Client: What surface does the minibinder cover on our target, an Hcp family type VI secretion system effector from Erwinia?

Consultant: It lies across a helix and the neighboring strands and loops, where aromatic and aliphatic side chains mix with polar and charged ones. All structures and outcomes here are computed, with binding changes reflecting how a model rates each variant's interface.

Client: The target sequence is: MSTDIFLKIDGVTGESRDARHQGWIQIESFSWGATQPSGMETGSGGGSGKVIYRDLTVNAFIDKATSGLVRYVSNGKHINSVQLSSCKAGGEQLEFFRITLKQVMVTDVIFNGASEQDLFGVTYCFRAAEVSNHYFEQTQEGSRGAEFSSGWNIKENREI

The starting binder is: DNSSLLGLSDDEILLYVLEIALAMVVKNLKVKLSKKEFKKLVKEMFKAVISGDRELVIATFKSVIARLKALKAKQEAEEKKQ

The first trial is G52Y, in the binder loop before helix 3. What happens?

Consultant: G52Y is strongly disfavored by the calculation against the reference, meaning the best design so far. The glycine only grazes target E15 and R17, and the tyrosine variant cannot be placed reliably. The loop may need glycine's small size or backbone freedom.

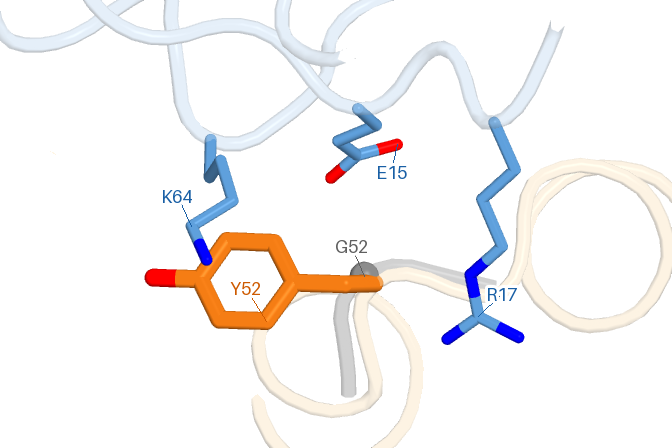
G52Y is laid onto the earlier pose near target E15, R17 and K64, with the old residue gray, the new orange and the target's blue. These views use one predicted model apiece and draw its polar contacts as dashes; a bond that most other predictions lack is treated as absent in the text.

Client: What about I13Q, in helix 1?

Consultant: It is predicted to destabilize the complex greatly. Isoleucine rests against S67 and V70 on the target helix, whereas glutamine yields no dependable pose. A polar amide probably suits this packed site poorly.

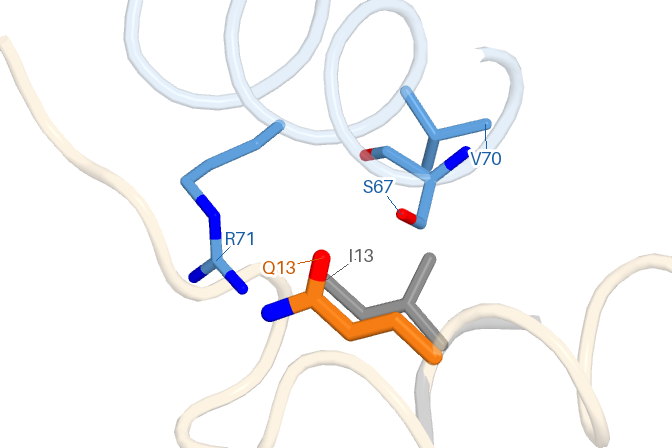
I13Q is laid onto the earlier pose beside target S67, V70 and R71.

Client: And N28Q, farther along that helix?

Consultant: The calculation favors N28Q, so it enters the reference. The longer amide hydrogen bonds to the backbone of target A114 instead of G113. Binder I20 gains packing on target F111 and binder G52 a backbone hydrogen bond to target R17, though binder L29 leaves target S115. The extra reach may let the binder settle better.

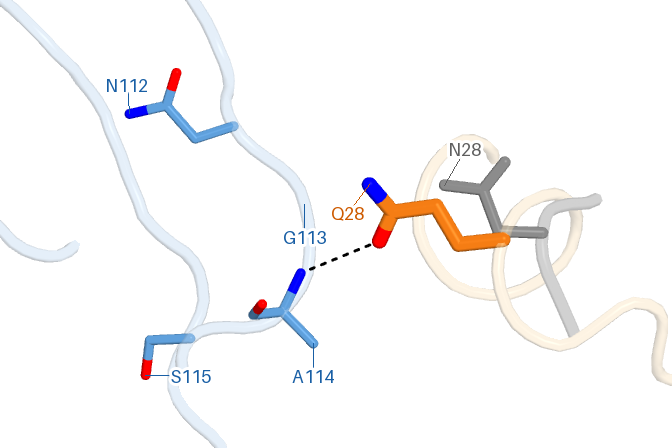
N28Q is shown with target N112, G113, A114 and S115.

Client: How does L14N, also in helix 1, fare?

Consultant: It is disfavored. Leucine only brushes target D63 and S67, while asparagine hydrogen bonds to S67. However, binder G52 loses its bond to target R17, and asparagine is a poorer helix former, which together may outweigh the gain.

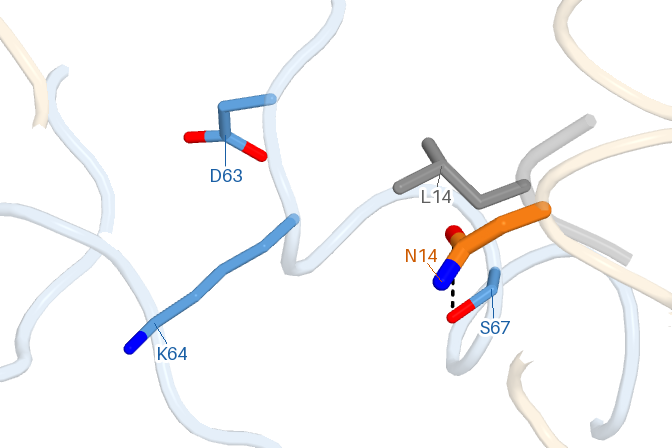
L14N is shown with target D63, K64 and S67.

Client: What does I58M do in helix 3?

Consultant: Predicted stability is essentially unchanged, so isoleucine stays. Both hydrophobic side chains lean on target L119, apparently to similar effect.

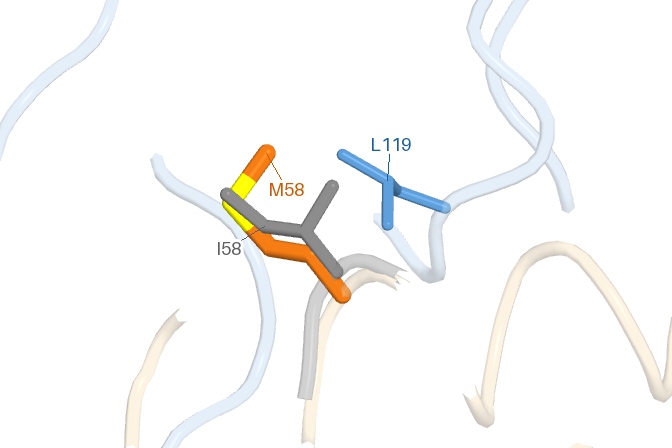
I58M appears beside target L119.

Client: And I20M+A21I+I58L, across helices 1 and 3?

Consultant: The calculation strongly disfavors this set. Binder position 20 keeps target F111, position 21 adds target I62 and F111 to F120, and position 58 adds target F61 to L119. Meanwhile, binder V17 loses target I62 and T66, and binder M24 loses target F111. Bulk at position 21 might displace helix 1, but no edit is tested alone.

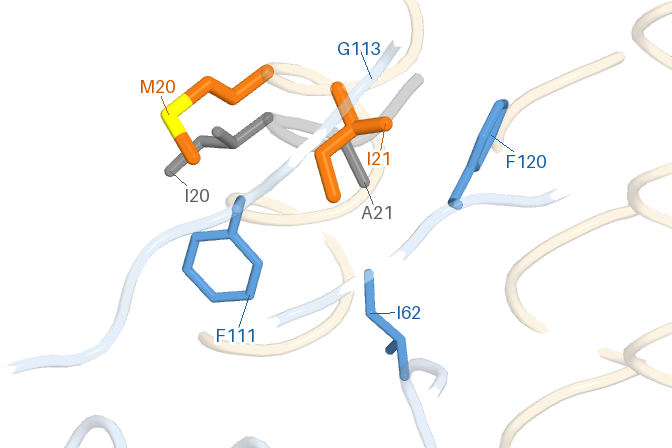
A21I and I20M are shown with target I62, F111, G113 and F120.

Client: What comes of M24K+V25A+V26A, all in helix 1?

Consultant: Together they are predicted to stabilize the complex, and all three join the reference. Lysine keeps methionine's contacts with target F111 and N112 and adds G113. Binder A25 retains target F120 but gives up G113 and A114, while position 26 makes no lasting contact either way. Lysine's long hydrocarbon stem can pack much like methionine, but the credit belongs to the set.

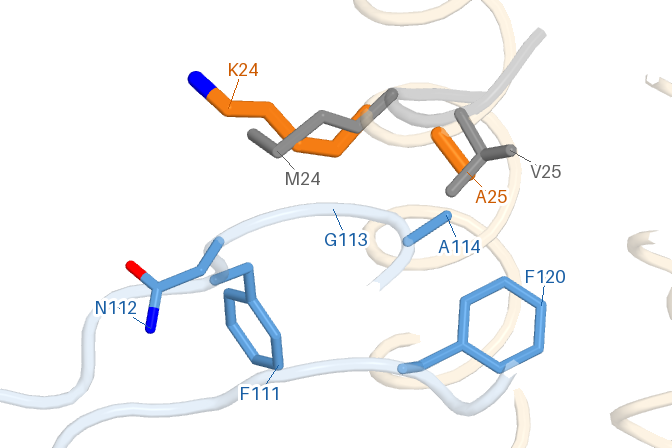
V25A and M24K are shown with target F111, N112, G113, A114 and F120.

Client: Does L8M, in the binder's opening loop, matter?

Consultant: The prediction hardly moves, and leucine is kept. Either residue hydrogen bonds to target R71 through its own backbone, which may explain the tolerance.

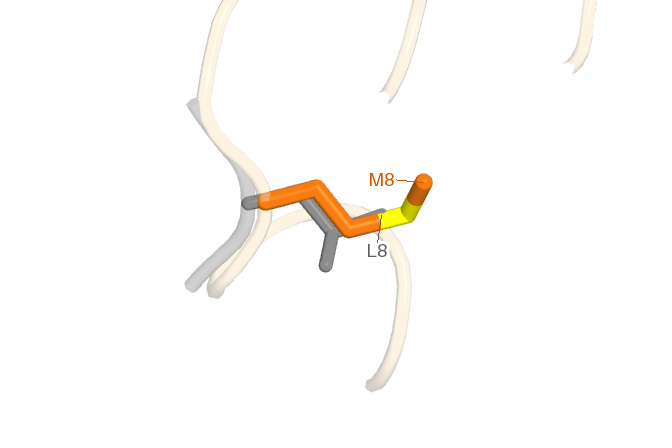
L8M is shown with no target residue close enough to draw.

Client: And L5R, in the same loop?

Consultant: It comes out about level and is not kept. Leucine skims target V70 and S74, and arginine finds no steady partner, so this position seems to contribute little.

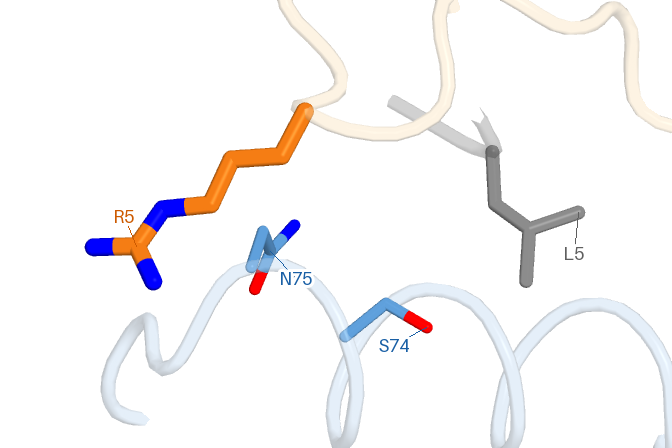
L5R is shown near target S74 and N75, with the old binder laid onto the new pose.

Client: What about F61L, in the binder's helix 3?

Consultant: A large destabilization of the complex is predicted. Phenylalanine sits against target L119 and F120, and with leucine no trustworthy pose emerges. The smaller, branched side chain probably cannot replace the ring's broad surface.

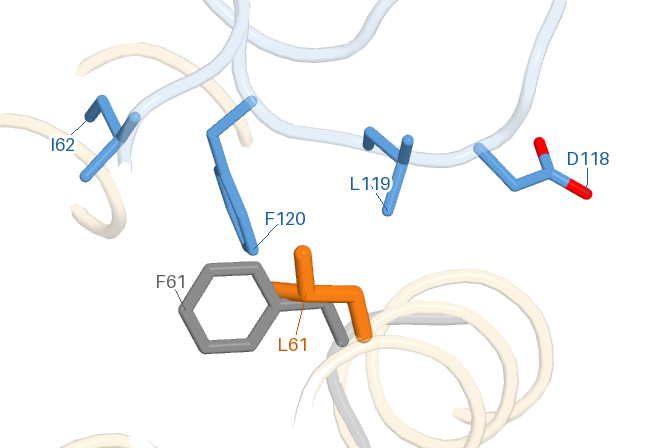
Binder F61L is laid onto the earlier pose beside target I62, D118, L119 and F120.

Client: How does K24D do, back in helix 1?

Consultant: K24D is disfavored by the calculation. Lysine lies along target F111, N112 and G113, but aspartate scarcely reaches G113. Lost length is a plausible cause, although the charge also reverses.

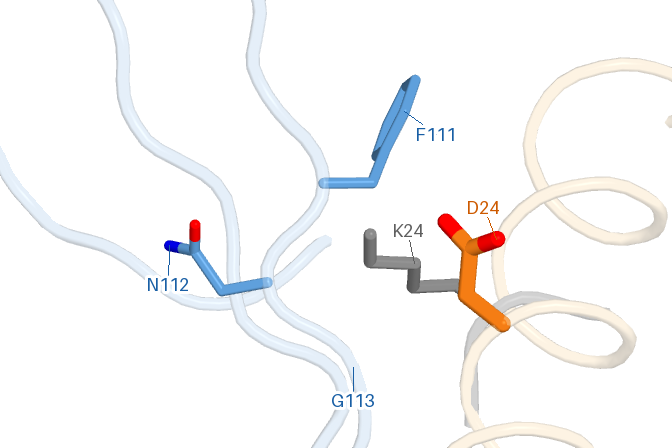
K24D is shown with target F111, N112 and G113.

Client: And F61Y on the binder?

Consultant: It is predicted to stabilize the complex and is carried forward. Tyrosine keeps target F120, trades L119 for the target's F61 and I62, and hydrogen bonds to the I62 backbone. Binder D10 and L14 gain packing on the target helix, though some contacts go, including binder Q28's bond to target A114. The likely advantage is an aromatic ring whose hydroxyl finds a backbone partner.

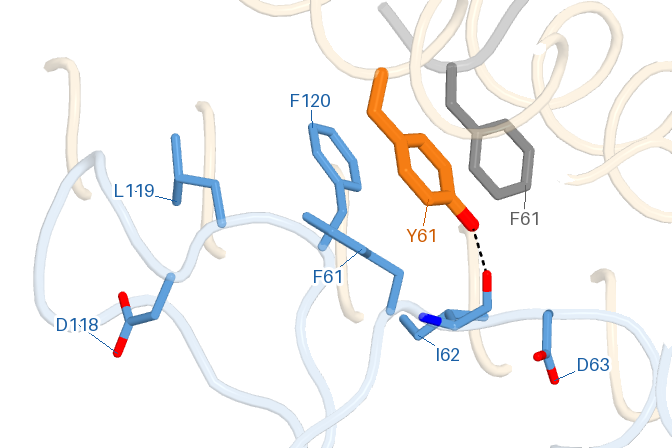
Binder F61Y is shown with target F61, I62, D63, D118, L119 and F120.

Client: What follows from A25L, in helix 1?

Consultant: The calculation disfavors it. Alanine touches target L119 and F120, and leucine only F120. Helix 3 gains contacts with target D118 and L119, but binder L14 loses target K64 and S67, and binder Q28 loses target S115. The larger side chain may shift how helix 1 sits.

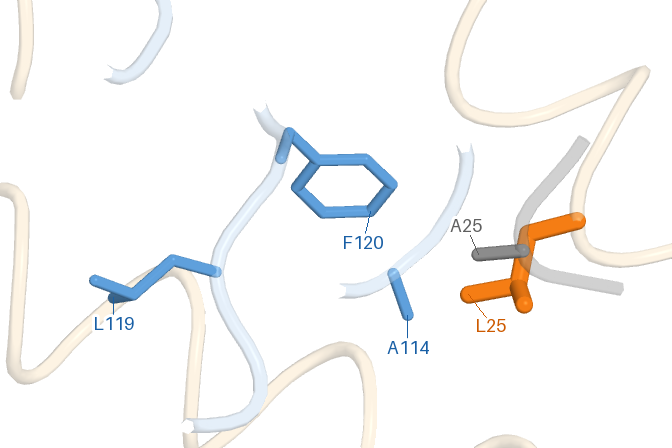
A25L is shown with target A114, L119 and F120.

Client: And R54N, in helix 3?

Consultant: There is no appreciable predicted change, so arginine remains. Its salt bridge to target E28 and packing on Q26 give way to a hydrogen bond to Q26 and packing on target E15 and F61. These may roughly compensate.

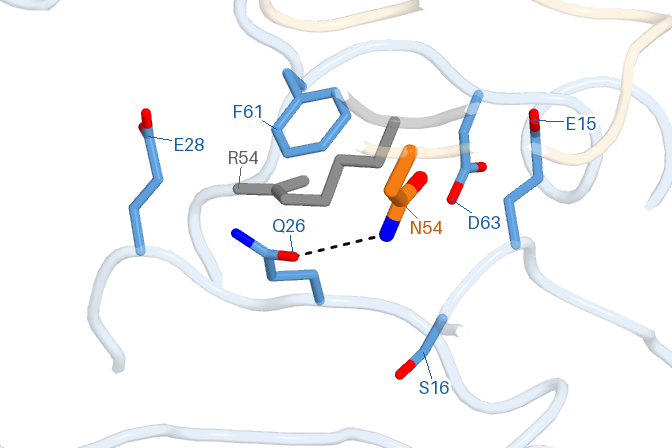
R54N is shown with target E15, S16, Q26, E28, F61 and D63.

Client: What about L8M+K24M+M45R, spanning the opening loop and helices 1 and 2?

Consultant: This combination is predicted to destabilize the complex severely. Binder positions 8 and 24 keep target R71 and F111, respectively. Position 45 loses target F120 and only brushes I62, while binder A21 and A25 also lose F120. Placing a charge by that ring is a plausible cause, since L8M alone was neutral earlier, but M45R is not isolated.

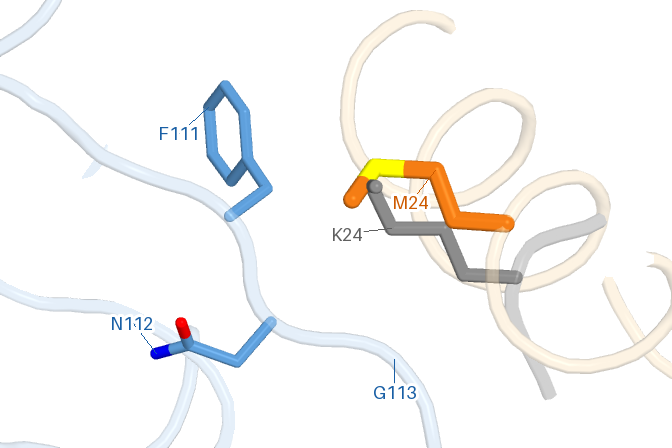
K24M is shown with target F111, N112 and G113.

Client: Which design is best overall?

Consultant: The one carrying M24K+V25A+V26A+N28Q+F61Y, which the calculation strongly favors over the start, with a confidently predicted interface. Its sequence is: DNSSLLGLSDDEILLYVLEIALAKAAKQLKVKLSKKEFKKLVKEMFKAVISGDRELVIATYKSVIARLKALKAKQEAEEKKQ

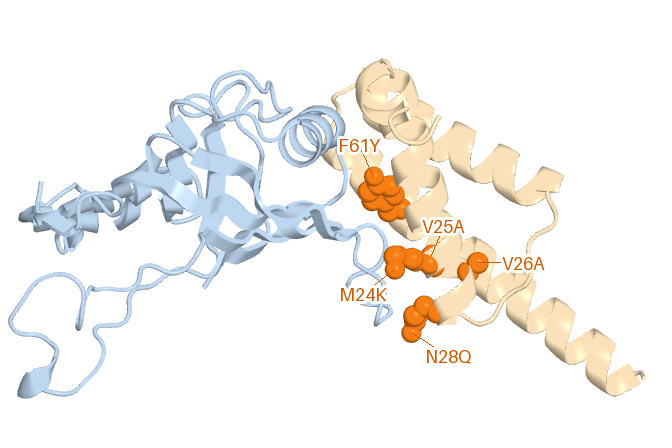
The final complex shows the target in pale blue and the binder in pale orange, with side chains that differ from the start as orange spheres.

Client: So what does this target want from a binder?

Consultant: The predictions favor close hydrophobic packing around target F111, L119 and F120. On the binder, that means an aromatic at position 61, preferably tyrosine to reach the target I62 backbone, and alanine over leucine at 25. Small A21 and nonpolar M45 also meet target F120, though their support comes only from combined edits.

Around this center, the predictions favor binder I13 against the target helix, leucine over asparagine at 14, long lysine over aspartate at 24, glutamine at 28 and glycine at 52. Positions 5, 8, 54 and 58 tolerate the single edits tried. The changes to avoid, by these predictions, are amides at 13 or 14, bulky residues at 25 or 52, a short acid at 24 and loss of the ring at 61.